Student: Our target is UPF0122 protein KHY51_09955, from Bacillota, possibly just one domain of it. The binder is a 75-residue minibinder.
Target sequence: MLSDINDITRASLLYDFYGALLTEKQRSVMALYHEENLSLSEIADEYGISRQAVHDALKKAEQALEDYENKLKLIDKLKKTANAAESLKRELKLLEESADIGGQAKIHLRNIKDIVAGLED
Starting binder: SGSGSSASRRFRARVKSLSASFLAAKIAGDEERAEEVLKVMKSPEMKARARREAKEASPEDAKPYRAFLYIIKLL

Predicted complex (target, then binder):
Amino acid sequence: MLSDINDITRASLLYDFYGALLTEKQRSVMALYHEENLSLSEIADEYGISRQAVHDALKKAEQALEDYENKLKLIDKLKKTANAAESLKRELKLLEESADIGGQAKIHLRNIKDIVAGLED
Amino acid sequence: SGSGSSASRRFRARVKSLSASFLAAKIAGDEERAEEVLKVMKSPEMKARARREAKEASPEDAKPYRAFLYIIKLL
Repeated sequence: MLSDINDITRASLLYDFYGALLTEKQRSVMALYHEENLSLSEIADEYGISRQAVHDALKKAEQALEDYENKLKLIDKLKKTANAAESLKRELKLLEESADIGGQAKIHLRNIKDIVAGLED
Repeated sequence: SGSGSSASRRFRARVKSLSASFLAAKIAGDEERAEEVLKVMKSPEMKARARREAKEASPEDAKPYRAFLYIIKLL
């Protein structure tokens, strides 16, 4: 789960975290645009509104999502944690390859690997 | 269980509602309410079921569980 975070677009992450805070109309428009891949004209036809009104609704929804992230920084924290976990995994692999690990050290290494795996769950 | 089961849809709705309530409380600065909601979110039963449902759901239906679990992990 955590290991996939850098493969997900920012827009998708913002919507995944904060989409439920949008108004019902904003959330519906965002879903049609980002999930169903409808054009602005198709969305406009769906709601019986102008293409400009769709564009304005999308822009307002995107700004609201960014404002929530600016206040809470959840995506920023998540990405920092993911990057730290990847760095730890890389260092643990190098340690295993460059050292004769035995006894107590092997137990501690296994425990650290489990902790890092738990961060990624 | 398969996608579309009534129980899975109800649980997914509950997960969305809890996440939204927590985030809305944080935005409003209502820390007491946020802590109350987070305690419910962090219960062992909620976490275990959210993980199971996320593995069984379609990619789209897994998104609410992924967000829920990330919030818990970070806080």
What does the binding site look like?

Tutor: It is mostly a greasy surface built from helices. The target offers Met1, Ile5, Phe17, Tyr18, Leu21, Leu72 and Leu78, with acidic Asp16 at one edge and exposed backbone at Gly118, Leu119 and Asp121. The binder covers it with helix 1 (Leu23, Lys26, Ile27) and helix 4 (residues 60 to 74). Structures and outcomes alike are computed, not measured. Because these are model predictions, real experiments might show different effects on binding.

Student: Take Ile71 to Tyr first. Ile71 sits on helix 4 against target Phe17. What happens?

Tutor: Predicted affinity falls, so the starting design remains the incumbent. Tyr71 still packs on Phe17, adds target Leu74, and hydrogen-bonds to the backbone of Phe17. Nearby, Lys63 swaps its packing on Asp16 for a salt bridge with target Glu35. These contacts don't explain the loss.

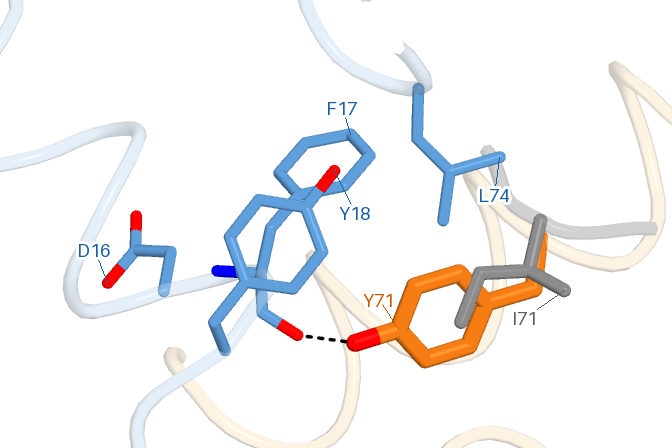
Ile71 to Tyr near target Asp16, Phe17, Tyr18 and Leu74, with the old side chain gray, the new one orange and the target's residues blue. In every panel, a dashed line is a polar contact in that particular model; only those that persist from model to model count as bonds in the text.

Student: The next mutant combines Ala20 to Val, Ala24 to Val, Ile71 to Phe and Leu74 to Phe. The two alanines, on helix 1, only graze the target near Leu21; Ile71 covers Phe17, and binder Leu74 covers Lys77 and Leu78.

Tutor: The modelled interface deteriorates, and the incumbent stays. Phe74 reaches Leu2, Leu78 and Thr81, and Phe71 touches Phe17 and target Leu74, but Leu69 lets go of Met1. Four mutations came together, so none can be blamed alone.

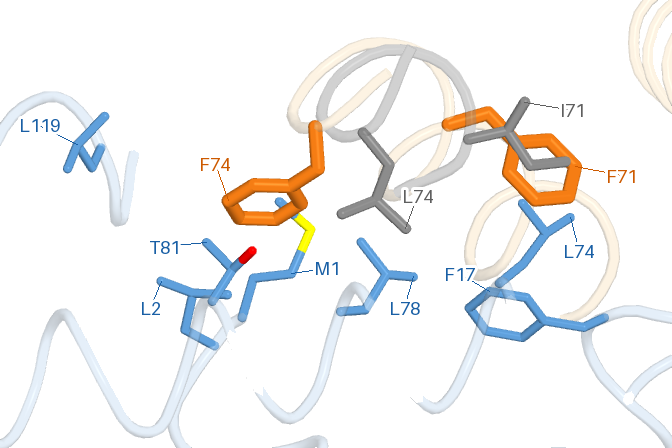
Leu74 to Phe and Ile71 to Phe, with target Met1, Leu2, Phe17, Leu74, Leu78, Thr81 and Leu119.

Student: Now Tyr70 to Phe, alone. Tyr70 packs on Met1, Ile5, Phe17 and Leu78, and hydrogen-bonds to the backbone of Met1.

Tutor: Here predicted affinity rises, and this mutant becomes the incumbent. Phe70 gives up the hydrogen bond, keeps all four packing partners and adds Leu2. The likely reason is that a purely nonpolar ring suits this greasy pocket better than one carrying a hydroxyl.

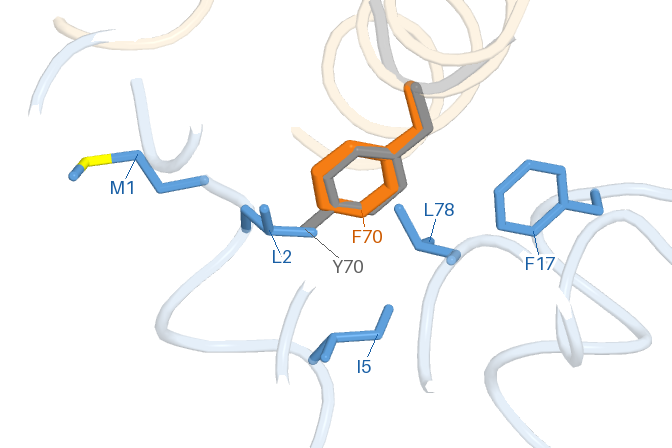
Tyr70 to Phe among target Met1, Leu2, Ile5, Phe17 and Leu78.

Student: What about Ser6 to Pro, near the start of helix 1, where Ser6 has no steady contact with the target?

Tutor: Predicted affinity is about level, so the incumbent is kept. Pro6 doesn't touch the target either. Arg66 loses its packing on Ile8, with no clear effect on the result.

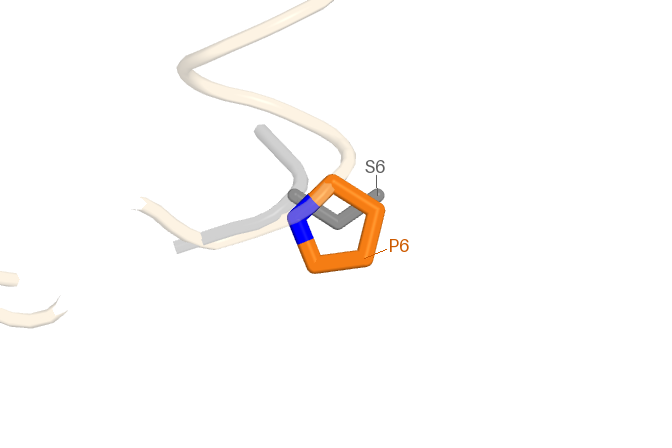
Ser6 to Pro, with no target residue close enough to be drawn.

Student: And Glu32 to Lys, on helix 2? Glu32 also has no steady target contact.

Tutor: Again there is no real change, and the incumbent holds. Lys32 makes no steady contact, so even a reversed charge seems to matter little this far from the interface.

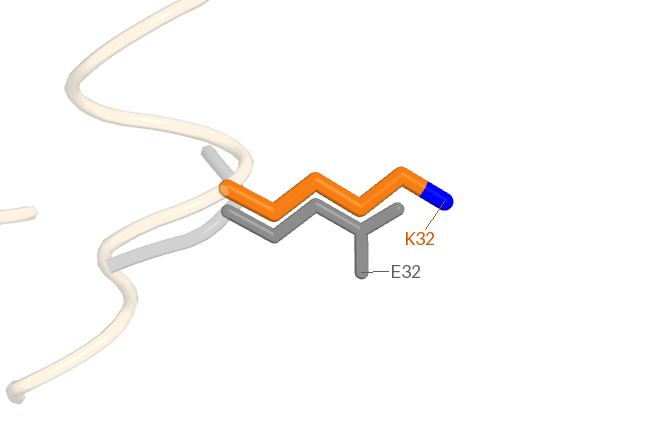
Glu32 to Lys, with no target residue close enough to be drawn.

Student: Next, three together: Ala20 to Gly, Glu60 to Asp and Ile71 to Leu. Ala20 grazes target Ala20 and Leu21, Glu60 lies against target Glu35 despite the matching charge, and Ile71 packs on Phe17.

Tutor: The modelled interface deteriorates, so this mutant is dropped. Leu71 loses Phe17 and merely brushes target Leu74, while Asp60 keeps only a light touch on Glu35. Lost packing may contribute, but the three mutations can't be separated.

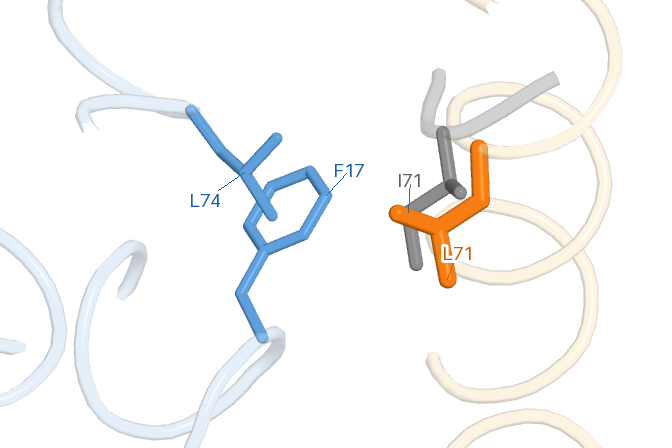
Ile71 to Leu beside target Phe17 and Leu74.

Student: Then Lys26 to Leu, Lys73 to Leu and Leu74 to Glu. Lys26 packs on Leu72. Lys73 hydrogen-bonds to the backbone of Gly118, Leu119 and Asp121. Binder Leu74 packs on target Leu74, Lys77 and Leu78.

Tutor: Predicted affinity falls, and the incumbent stands. Leu26 still covers Leu72, but Leu73 has no steady contact, since its side chain cannot hydrogen-bond. Glu74 trades its packing for a hydrogen bond to Thr81, and Arg66 loses its salt bridge with Asp16. Which mutation costs most is unresolved.

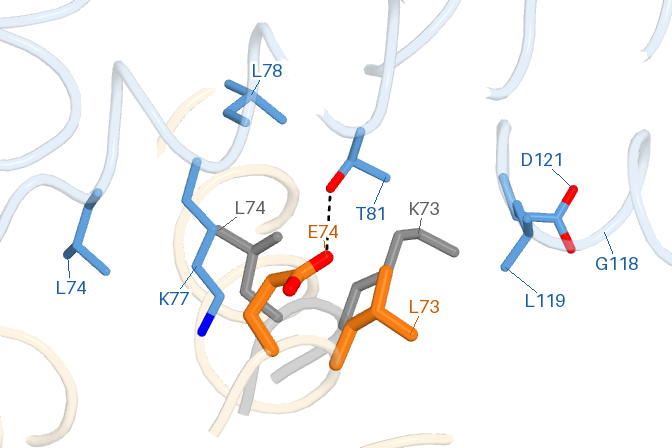
Leu74 to Glu and Lys73 to Leu, with target Leu74, Lys77, Leu78, Thr81, Gly118, Leu119 and Asp121.

Student: Let's turn to helix 1, with Leu23 to Phe alone. Leu23 packs on Tyr18 and Leu21.

Tutor: Predicted affinity drops steeply, and the incumbent stays. The model can't place this complex with confidence, so there are no new contacts to read. Perhaps the larger ring doesn't fit where leucine did.

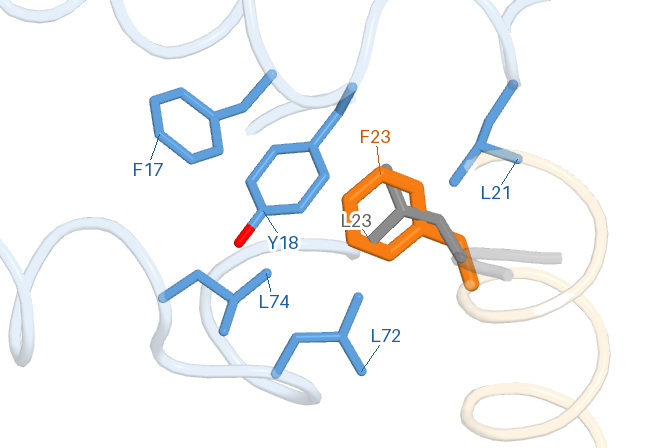
Leu23 to Phe near target Phe17, Tyr18, Leu21, Leu72 and Leu74.

Student: And Leu23 to Gln, at the same spot against Tyr18 and Leu21?

Tutor: This is another steep predicted fall, again without a trustworthy placement, and the incumbent is unchanged. Glutamine is close to leucine in size but polar, which probably suits these nonpolar surroundings poorly.

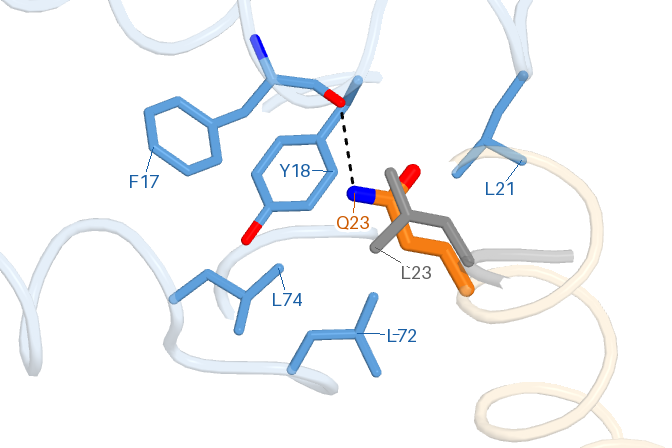
Leu23 to Gln near target Phe17, Tyr18, Leu21, Leu72 and Leu74.

Student: Now Ala20 to Leu, Lys63 to Tyr and Phe70 to Val. Ala20 grazes the target, Lys63 packs on Asp16, and Phe70 fills the pocket of Met1, Leu2, Ile5, Phe17 and Leu78.

Tutor: The modelled interface deteriorates badly; the incumbent remains. No reliable arrangement emerges. Valine is much smaller than phenylalanine and may underfill the pocket, and Tyr63 gives up a positive charge near Asp16, but the blame can't be divided.

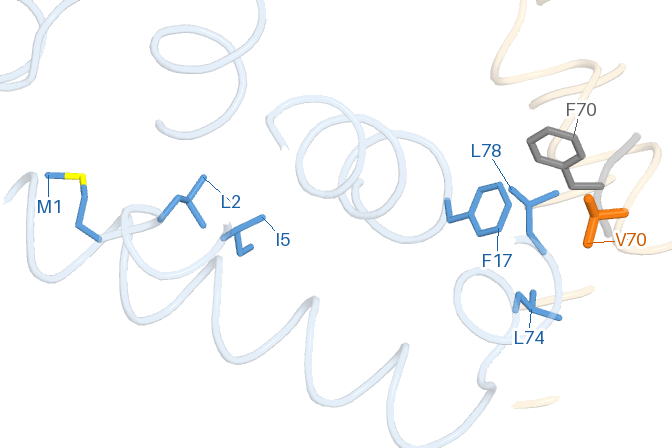
Phe70 to Val among target Met1, Leu2, Ile5, Phe17, Leu74 and Leu78.

Student: Another trio: Lys26 to Ser, Phe70 to Glu and Leu74 to Ile. Lys26 covers Leu72, Phe70 sits in that same pocket, and binder Leu74 lies on target Leu74, Lys77 and Leu78.

Tutor: Predicted affinity falls sharply, and the incumbent survives. The pose is too uncertain to interpret. A negative charge in the greasy pocket is a plausible contributor, though the other two mutations may share the cost.

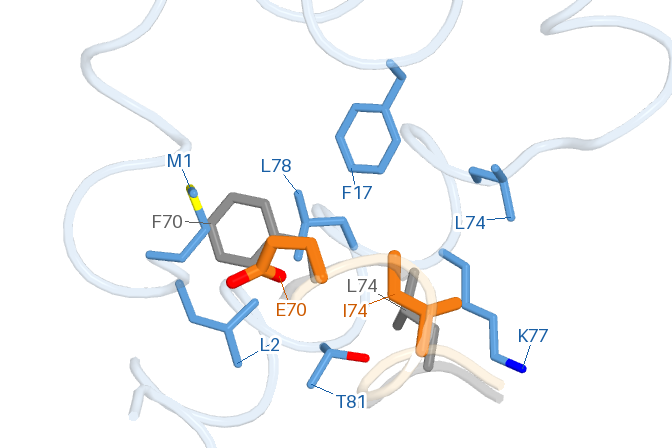
Phe70 to Glu and Leu74 to Ile, with target Met1, Leu2, Phe17, Leu74, Lys77, Leu78 and Thr81.

Student: What if Leu23, Ile71 and Leu74 all become Ala, with Glu60 to Arg? The first three pack on Tyr18 and Leu21, on Phe17, and on target Leu74, Lys77 and Leu78; Glu60 lies by Glu35.

Tutor: The modelled interface is far worse, and the incumbent stays. No dependable complex is predicted. Three nonpolar side chains shrink at once, so lost packing is a reasonable guess, with no way to rank the four mutations.

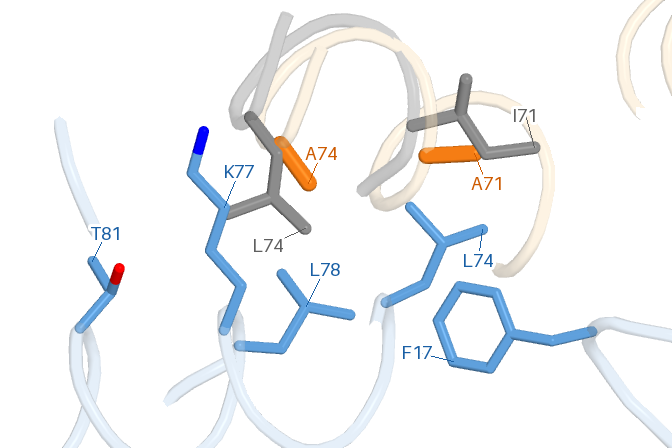
Leu74 to Ala and Ile71 to Ala, with target Phe17, Leu74, Lys77, Leu78 and Thr81.

Student: Next come Lys26 to Glu, Phe70 to Gln and Leu75 to Arg. Lys26 covers Leu72, Phe70 fills its five-residue pocket, and Leu75, in the end loop, just grazes target Leu74.

Tutor: Predicted affinity plunges, so nothing is carried forward. Glu26 still packs on Leu72, but Gln70 keeps only Phe17, and Arg75 has no steady contact. Arg66 also loses its salt bridge with Asp16. Polar Gln70 probably suits the pocket poorly, though it isn't tested alone.

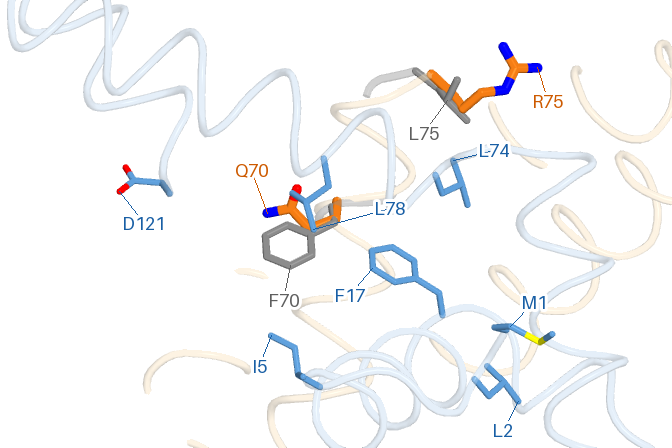
Phe70 to Gln and Leu75 to Arg, with target Met1, Leu2, Ile5, Phe17, Leu74, Leu78 and Asp121.

Student: How about Ala67 to Leu by itself? Ala67 is a small residue on helix 4, packed on Phe17.

Tutor: Predicted affinity falls, and the incumbent is retained. Leu67 still packs on Phe17, and Lys63 gains a salt bridge with Asp16. However, Lys26 loses Leu72, and Arg66 loses Ile8. The added bulk may disturb its neighbours.

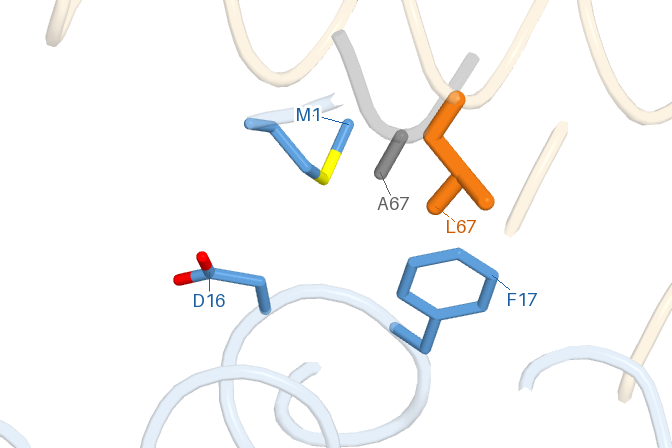
Ala67 to Leu near target Met1, Asp16 and Phe17.

Student: Then Arg66 to Lys, Ala67 to Asn and Phe70 to Met. Arg66 packs on Ile8 and pairs with Asp16, Ala67 touches Phe17, and Phe70 fills the pocket.

Tutor: The modelled interface improves, and this mutant is the new incumbent. Lys66 moves to Met1, while Lys63 takes over the salt bridge with Asp16. Asn67 keeps Phe17 and hydrogen-bonds to the backbone of Asp16. Met70 holds Met1, Leu2 and Leu78. Asparagine's polarity may help beside that backbone, but the gain belongs to the set.

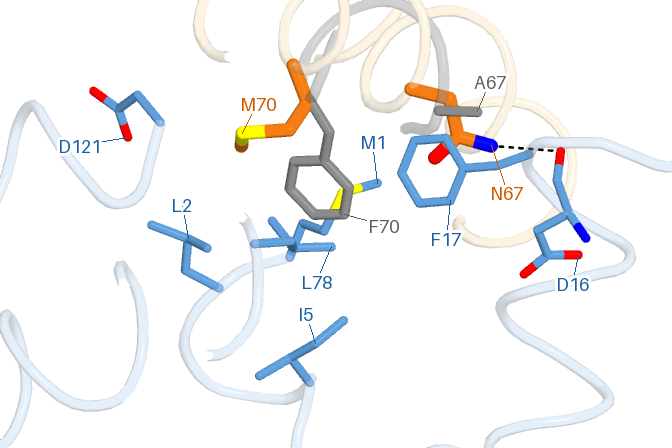
Phe70 to Met and Ala67 to Asn, with target Met1, Leu2, Ile5, Asp16, Phe17, Leu78 and Asp121.

Student: On that background, try Ile27 to Met, Lys63 to Arg, Asn67 to His and Leu75 to Tyr. Ile27 packs on Tyr68 and Leu72, Lys63 pairs with Asp16, Asn67 bonds to the Asp16 backbone, and Leu75 packs on target Leu74.

Tutor: Predicted affinity falls heavily, and the incumbent keeps its place. The model finds no arrangement it trusts. Lys63 to Arg preserves the charge, so charge alone doesn't explain the result, and the four mutations can't be untangled.

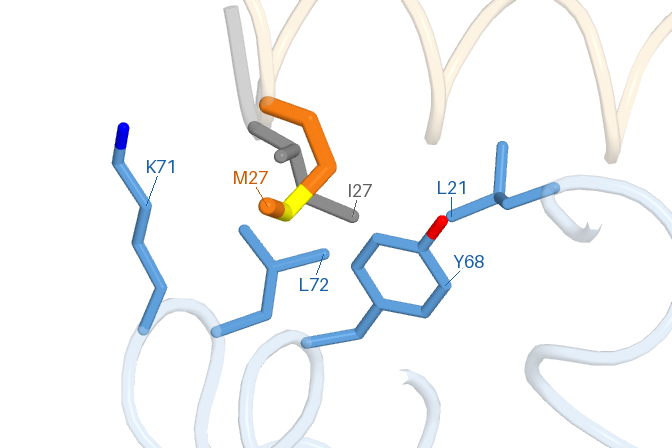
Ile27 to Met near target Leu21, Tyr68, Lys71 and Leu72.

Student: Now Gly2 to Pro, Arg51 to Lys, Ala54 to Ile and Leu74 to Phe. The first three have no steady target contact; binder Leu74 packs on target Leu74, Lys77 and Leu78.

Tutor: Predicted affinity rises, and this mutant becomes the incumbent. Phe74 packs on Leu2, Lys77, Leu78 and Thr81, and Met70 gains Phe17. The larger nonpolar ring plausibly helps by covering more surface, but the other mutations could contribute. Phe74 also appeared in an earlier losing set, so its value may depend on context.

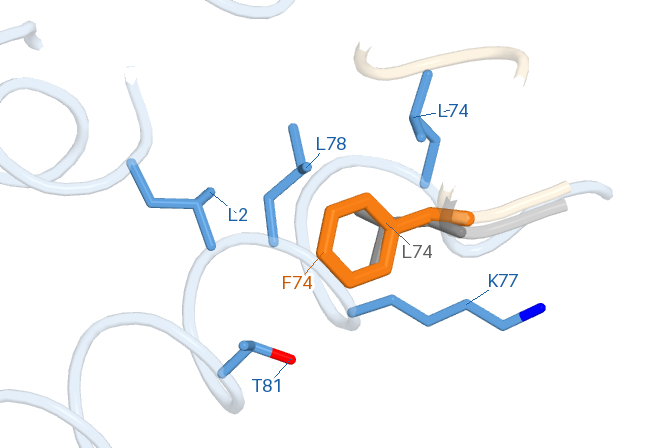
Leu74 to Phe near target Leu2, Leu74, Lys77, Leu78 and Thr81.

Student: And Ala20 to Tyr alone, where Ala20 grazes target Ala20 and Leu21?

Tutor: It comes out about even, so the incumbent stays. Tyr20 packs properly on both residues, and Ile27 gains Lys71, yet the extra contact brings no clear predicted benefit.

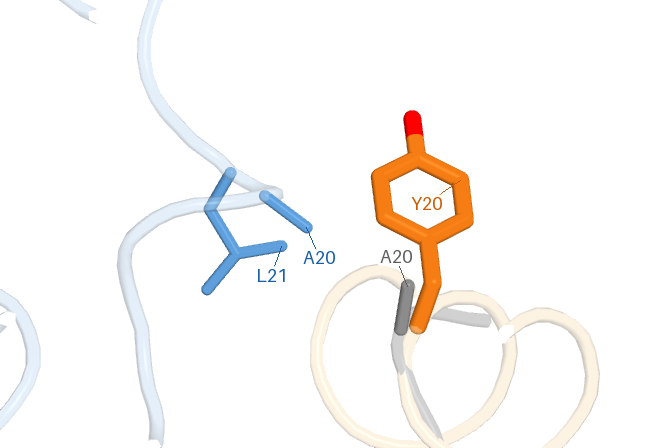
Ala20 to Tyr beside target Ala20 and Leu21.

Student: Finally, Leu75 to Ala, alone. Leu75 packs on target Leu74.

Tutor: The modelled interface deteriorates, and the incumbent stays. Ala75 has no steady contact, although Ile27 gains Lys71 and Asn67 packs on Asp16. The likely cost is leucine's lost nonpolar bulk.

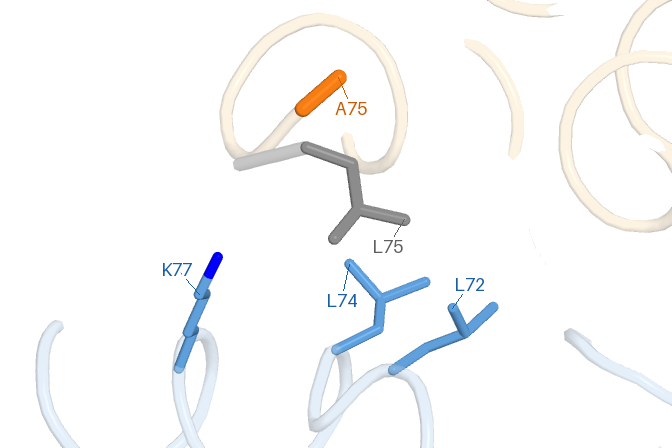
Leu75 to Ala near target Leu72, Leu74 and Lys77.

Student: So which design finishes on top?

Tutor: The mutant that brought in Phe74 does, and its predicted affinity is far above the starting design's. Against the start it carries Pro2, Lys51, Ile54, Lys66, Asn67, Met70 and Phe74.
Final binder: SPSGSSASRRFRARVKSLSASFLAAKIAGDEERAEEVLKVMKSPEMKARAKREIKEASPEDAKPYKNFLMIIKFL

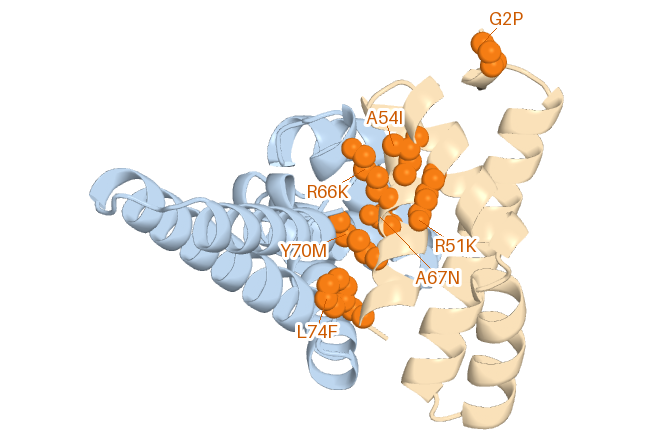
The whole final complex, with the target pale blue, the binder pale orange and the side chains that differ from the start shown as orange spheres.

Student: What does this target want from a binder?

Tutor: The predictions favor a nonpolar core on two helices. Position 23 wants leucine: Phe and Gln each fail alone. Position 70 wants a large nonpolar side chain. Phe beats Tyr directly, and Met succeeds within a set, while Val, Glu and Gln appear only in losing sets. At 71, keep Ile; Tyr is worse alone, and Phe, Leu and Ala all sit in losing combinations. At 74, Phe looks promising but context-dependent, and Leu75 is worth keeping over Ala.

Around that core, polarity should match the target. Lys63 can pair with Asp16, Asn67 can bond to its backbone, and Lys73 can reach the backbone at Leu119. Leucine at 67 is predicted to hurt. The evidence for Asn67 and for keeping Lys63 and Lys73 comes from combined mutations, so hold it more loosely.

Avoid putting polar or charged groups into the greasy pocket, and don't assume that more contacts mean tighter predicted binding: Tyr71 and Tyr20 both add contacts without a gain. Positions 6 and 32, away from the interface, appear tolerant of the changes tried.